Mutating a nanobody against a Burkholderiales carrier domain-containing protein

The target was a carrier domain-containing protein from Burkholderiales: MSQERFKKVCEAFQSAFGTDPGAIRENSEPGDIPGWDSLGHVRLVAELEQVFGTSFEVDEVMEMEDISAILRLLAAKGY

The starting binder was this nanobody, numbered sequentially along the chain: QVQLQESGGGLVQAGGSLRLSCAASGNTSSIRVVGWYRQAPGKERELVAGINRIGITGYADSVKGRFTISRDNAKNTVYLQMNSLKPEDTAVYYCAVSTRPSSPLRIEYDYWGQGTQVTVSS

Co-folded model of the target and the binder:
């Protein structure tokens, strides 16, 4: 379950920033991953929406402070 | 405890711009999220923009591309730049902050400013 969710999140990071999946850790946050700044976050959110087939609210977007937060949010939304 | 002071509201013609400021004082290091809400007469408050501690921003669809939230950490102040204003943007705008952890689906705002009136005329 978390394996598939994590794999999809890595796909979104690859699409947004070209990130190597091996460089992604659950505690990775903006600044740890090249390209993941405030502008890059907008692109990441768009890629996550596409990969998971959903949309995110203002509050949800702001809670994406690290990989584990993104994973928890997706789990809470049923993904 | 956090105190918030909004400023920058006023009367502006449609198509115009305003910049709102939210200056924070007190225990400002505890602030996790700053949000701008607005409430028009007879309507519920709506969150229009927010910025978290690490600089991640979010915007309501109704303001995307027109409003920009930014922060000056040295001044403990958050700004809302409002461009291309429309009469439907007329509302009292409130700055609100969250200082406690929330669920991933919802941020709970525990301190609020007094509000600043924005009126957009045609």
């Amino acid at each position: 379950m978390s394996q598939e969710r994590f794999k999809k999140v890595c796909e979104a990071f690859q699409s947004a920033f070209g990130t190597d999946p091996g460089a992604i850790r659950e505690n990775s946050e903006p600044g740890d991953i090249p390209g993941w700044d405030s502008l890059g976050h907008v692109r990441l959110v768009a890629e996550l929406e596409q990969v998971f087939g959903t949309s995110f609210e203002v509050d949800e977007v702001m809670e994406m402070e690290d990989i584990s937060a993104i994973l928890r949010l997706l789990a809470a939304k049923g993904y | 405890q956090v105190q918030l002071q909004e400023s920058g509201g006023g009367l502006v013609q449609a198509g115009g711009s305003l910049r709102l400021s939210c200056a924070a004082s007190g225990n400002t290091s505890s602030i996790r999220v700053v949000g701008w809400y607005r409430q028009a007469p007879g309507k519920e408050r709506e969150l229009v923009a927010g910025i978290n501690r690490i600089g991640i921003t979010g915007y309501a669809d109704s303001v995307k591309g027109r409003f920009t939230i930014s922060r000056d950490n040295a001044k403990n102040t958050v700004y809302l730049q409002m461009n291309s204003l429309k009469p439907e943007d007329t509302a009292v705008y409130y700055c609100a902050v969250s200082t406690r952890p929330s669920s991933p689906l919802r941020i709970e705002y525990d301190y609020w400013g007094q509000g600043t009136q924005v009126t957009v005329s045609s």

All structures and outcomes here were model predictions, untested by experiment.

1. The first mutant was I56->E, in CDR2 of the binder, where the isoleucine rested against target P30 and H41. The complex was predicted to be looser than with the starting design, which stayed as the reference. The mutant could not be placed reliably on the target. A carboxylate was probably a poor partner for these rings, since burying a charge costs it its water.

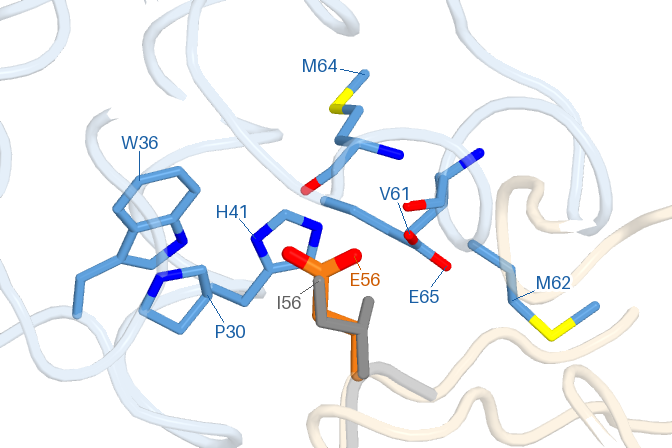
I56->E laid onto the earlier pose near target P30, W36 and H41, with the old side chain gray, the new one orange and target residues blue. Each close-up shows one of several predicted models, with close polar atoms joined by dashes; the text counts only contacts that most of the models share.

2. Next came S103->Q and P104->F in CDR3. The serine grazed target E63, and the proline lay against target R72. So, mutant versus reference: predicted binding was about the same, and neither mutation was kept. Neither new side chain held a steady contact, and binder L105 left target A76, while binder S102 gained a hydrogen bond to target E63. The gain may have offset the losses.

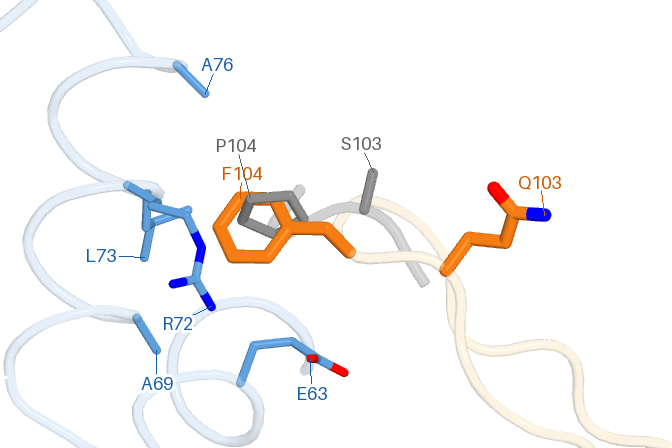
P104->F and S103->Q, with target E63, R72 and A76.

3. This mutant combined T57->V in CDR2 with I107->V in CDR3. T57 only brushed target V61 and M62, whereas I107 packed against target D59, M62 and E63. Swapping in the valines was expected to leave an equally good binder, so the reference stood. V57 remained peripheral. V107 packed against D59 alone but made a backbone hydrogen bond to it, and binder S102 bonded to E63, perhaps making up for the smaller side chain.

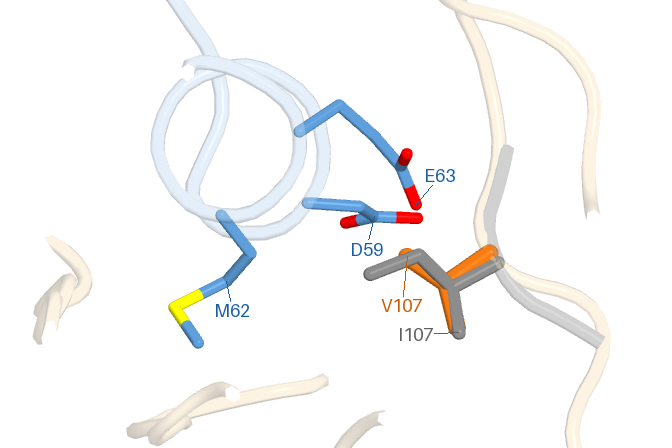
I107->V, with target D59, M62 and E63.

4. S103->H and Y109->V were both in CDR3, where the serine skimmed target E63 and the tyrosine hydrogen-bonded to target D59. Predicted binding worsened, and the pair was dropped. No dependable pose emerged. Valine has no hydroxyl to offer an aspartate, which made it the likelier culprit, although the two mutations were not separated.

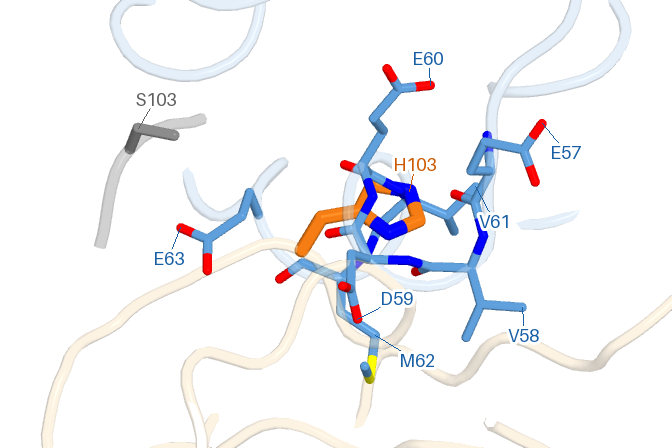
S103->H laid onto the earlier pose, with target residues E57 through E63.

5. In CDR2, I54->L and I56->F replaced isoleucines that contacted target P30 and E65, and target P30 and H41, respectively. The modelled complex was tighter, and this mutant became the reference. L54 kept the same partners, while F56 added target W36, D37 and S38. Binder R32 and R53 also formed salt bridges with target E63 and E65, respectively. The broad phenyl ring plausibly covered the P30/W36/H41 patch more fully, though the gain belonged to the pair.

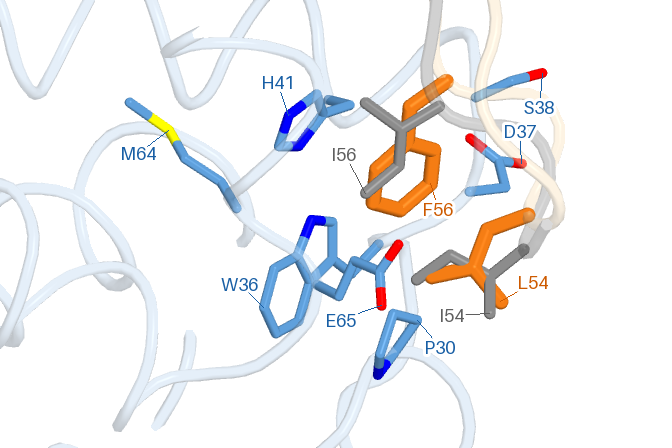
I56->F and I54->L, with target P30, W36, D37, S38, H41 and E65.

6. R53->Y changed the CDR2 arginine that was salt-bridged to target E65. Against the reference, this mutant was predicted to bind tighter, and it took over. Y53 both hydrogen-bonded to E65 and packed against it, while the salt bridge from binder R32 moved from target E63 to E65. The glutamate thus kept a charged partner and gained a ring alongside it, which may explain the benefit.

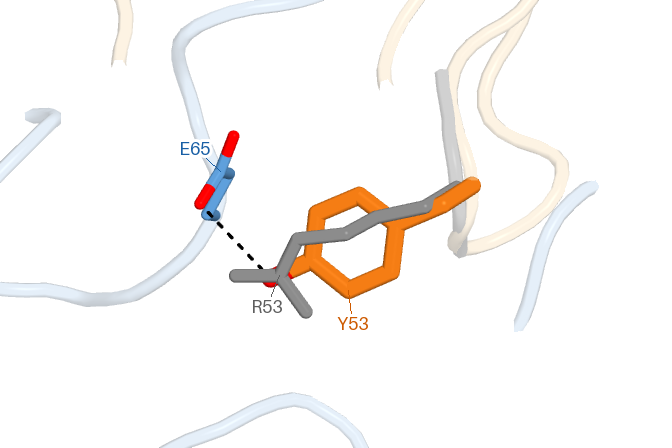
R53->Y, with target E65.

7. Y53->R and F56->I restored two original CDR2 residues. Y53 had engaged target E65, and F56 had covered target P30, W36, D37, S38, H41 and M64. These swaps left a much weaker binder by prediction and were discarded. R53 found no stable partner, I56 reached only P30, H41 and E65, and binder R32 lost its salt bridge. New hydrogen bonds from binder N52 and S102 apparently could not replace what the two rings supplied.

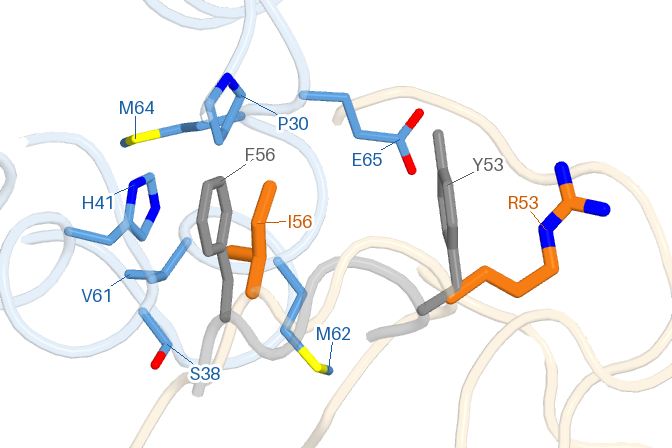
F56->I and Y53->R, with target P30, S38, H41, M64 and E65.

8. N52->F replaced the CDR2 asparagine that hydrogen-bonded to the backbone of target M62. Computed binding fell sharply, and N52 stayed. The mutant had no trustworthy pose. Phenylalanine cannot make that side-chain bond, and its bulk probably did not fit so close to the target's main chain.

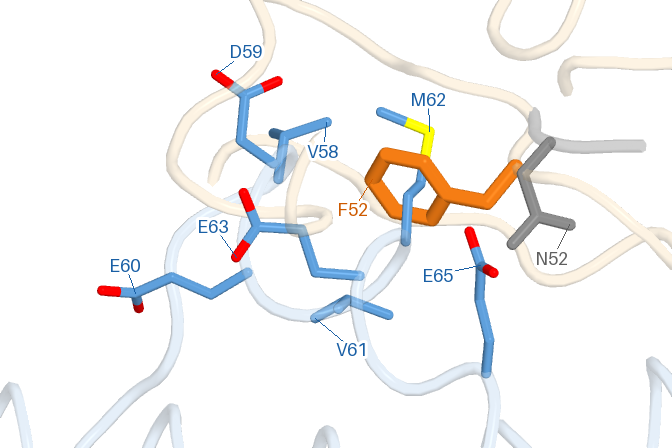
N52->F laid onto the earlier pose, with target V61, M62, E63 and E65.

9. F56->M was paired with I107->D. The phenylalanine sat on the target's P30/W36/H41 patch, and the isoleucine lay across target D59, M62 and E63. The complex was predicted to be far looser, so the reference was unchanged. M56 missed target W36 and M64, and D107 made only glancing contact with D59, although binder L47 and R106 picked up that residue. An aspartate between two target acids was probably repelled, and the missing ring may have added to the cost.

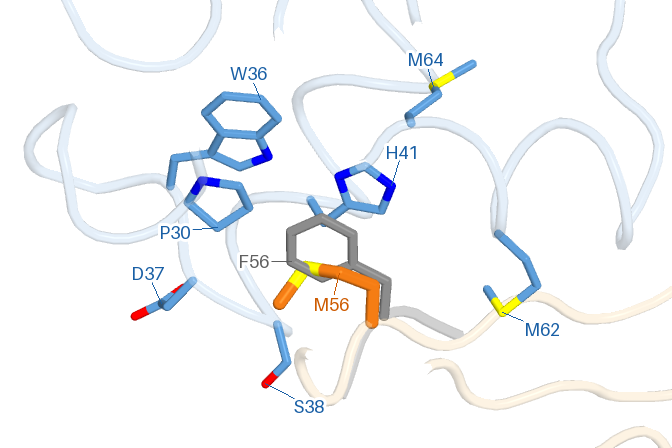
F56->M, with target P30, W36, S38, H41 and M64.

10. P104->K altered a CDR3 proline that now made only slight contact with target E63, R72 and L73. Mutant and reference were predicted to bind about equally, and the proline was retained. K104 merely brushed E63, forming no salt bridge, while binder S102 gained a hydrogen bond to that glutamate. Position 104 seemed to matter little.

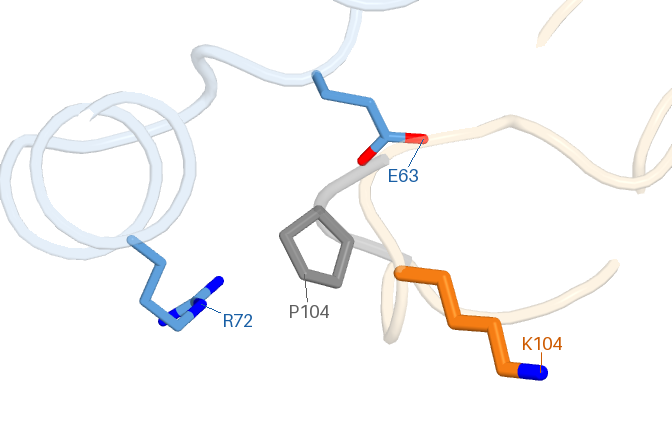
P104->K, with target E63 and R72.

11. Y59->F in CDR2 came with S103->Y in CDR3. The old residues were marginal, lightly touching target V58 and E63, respectively. The swaps gave a stronger predicted binder, which became the reference. F59 stayed marginal, but Y103 packed against target R72. Binder L105 also reached R72, and framework L47 reached target D59. Aromatic rings pair well with arginine, so Y103 was a plausible, unisolated source of the gain.

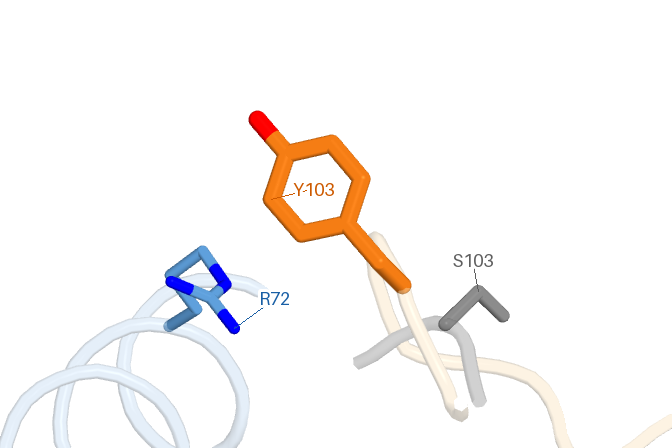
S103->Y, with the old binder laid onto the new pose beside target R72.

12. G50->P in CDR2 and L105->W in CDR3 replaced a glycine just touching target V58 and M62 and a leucine resting on target R72. Predicted binding worsened greatly, and both were rejected. P50 packed against V58 and M62, and W105 spread over target E63, R72, L73 and A76. However, binder V33 lost M62, L47 lost target D59, and Y103 lost R72. The added bulk may have displaced useful neighbours, or proline may have strained the backbone.

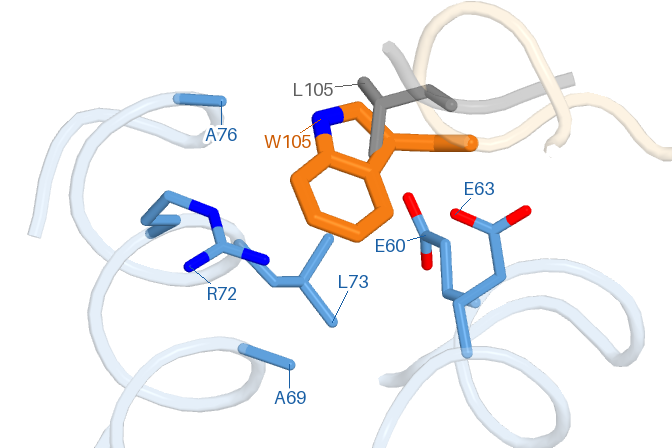
L105->W, with the old binder laid onto the new pose near target E63, R72, L73 and A76.

13. The next mutations were V33->F in CDR1 and G55->D in CDR2. The valine packed against target M62, and the glycine grazed target S38. The complex was predicted to be tighter, making this the new reference. F33 kept M62 and extended to target E65, while D55 remained at the fringe. The contacts pointed to the larger ring, a good partner for methionine, but a contribution from D55 could not be excluded.

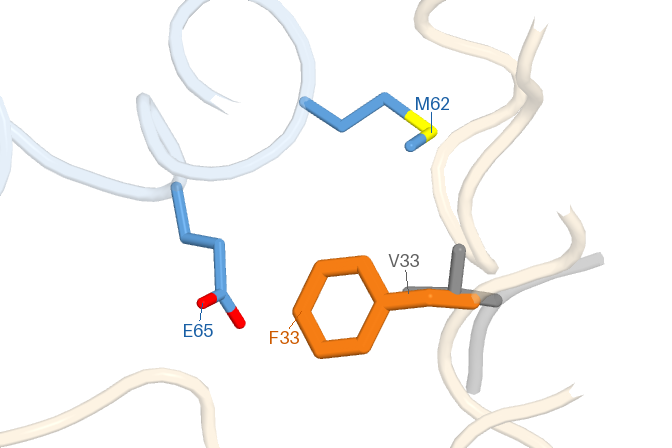
V33->F, with target M62 and E65.

14. F56->I and F59->Y reverted two CDR2 positions. F56 contacted target P30, W36, S38 and H41, while binder F59 hardly reached target V58. Compared with the reference, predicted binding was far weaker, and the phenylalanines stayed. I56 contacted only target H41 and V61, and binder N52 lost its packing on target M62. Since Y59 was just as marginal as F59, the ring at 56 was probably the important loss.

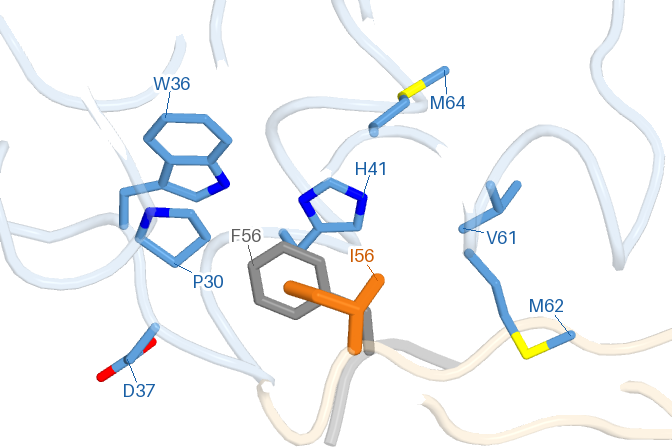
F56->I, with target P30, W36, H41 and V61.

15. R32->K in CDR1 was combined with F56->V. The arginine formed a salt bridge with target E65, and the phenylalanine covered the target's P30/W36/H41 patch. The swaps were predicted to leave a far weaker binder and were not kept. K32 held no lasting contact despite its charge, and V56 reached only target H41 and V61. Lysine's shorter reach and valine's small surface could both have contributed.

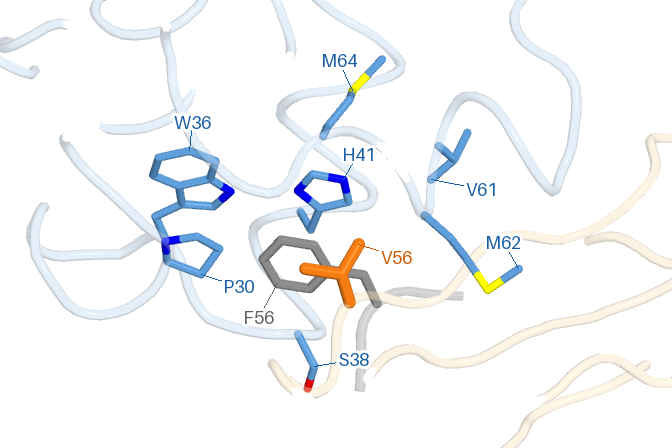
F56->V, with target P30, W36, H41 and V61.

16. Y109->H changed the CDR3 tyrosine that hydrogen-bonded to target D59. Modelled binding dropped steeply, so the reference stood. H109 had no steady contact, binder S102 lost target E63 and E65, and binder I107 lost target M62. Histidine was probably too short to reach the aspartate, and the wider losses suggested that Y109 helped anchor the loop.

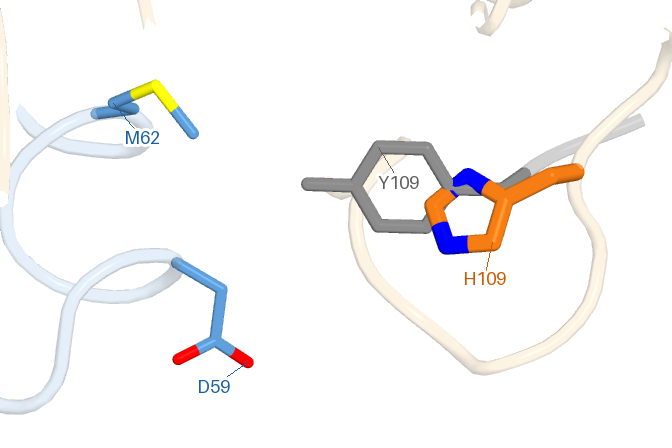
Y109->H, with target D59 and M62.

The best design was mutant 13, carrying V33->F, R53->Y, I54->L, G55->D, I56->F, Y59->F and S103->Y. It had a confidently modelled interface and was predicted to bind far better than the start: QVQLQESGGGLVQAGGSLRLSCAASGNTSSIRFVGWYRQAPGKERELVAGINYLDFTGFADSVKGRFTISRDNAKNTVYLQMNSLKPEDTAVYYCAVSTRPSYPLRIEYDYWGQGTQVTVSS

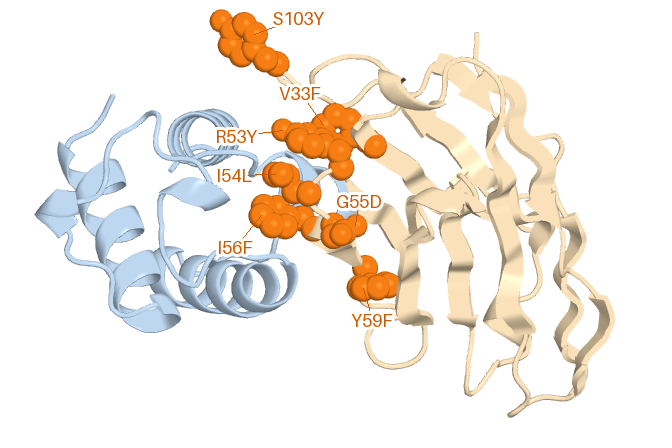
The final complex, with the target pale blue, the binder pale orange and side chains that differ from the start as orange spheres.

The predictions favored an aromatic ring at binder position 56, covering target P30, W36, S38 and H41. Around target E65 they favored binder R32 for a salt bridge and Y53 for a hydrogen bond plus packing. Target M62 was best served by binder N52 bonding to its backbone, with hydrophobic F33 and I107 alongside. Target D59 called for the long hydrogen-bond donor Y109, and target R72 appeared to suit a tyrosine at binder 103. Binder position 104 was tolerant.

The predictions argued against glutamate at binder 56, phenylalanine at 52 and a shorter side chain at 109. With less certainty, because these mutations came in pairs, they also disfavored aliphatic replacements for F56, aspartate at 107, lysine at 32, and proline at 50 with tryptophan at 105.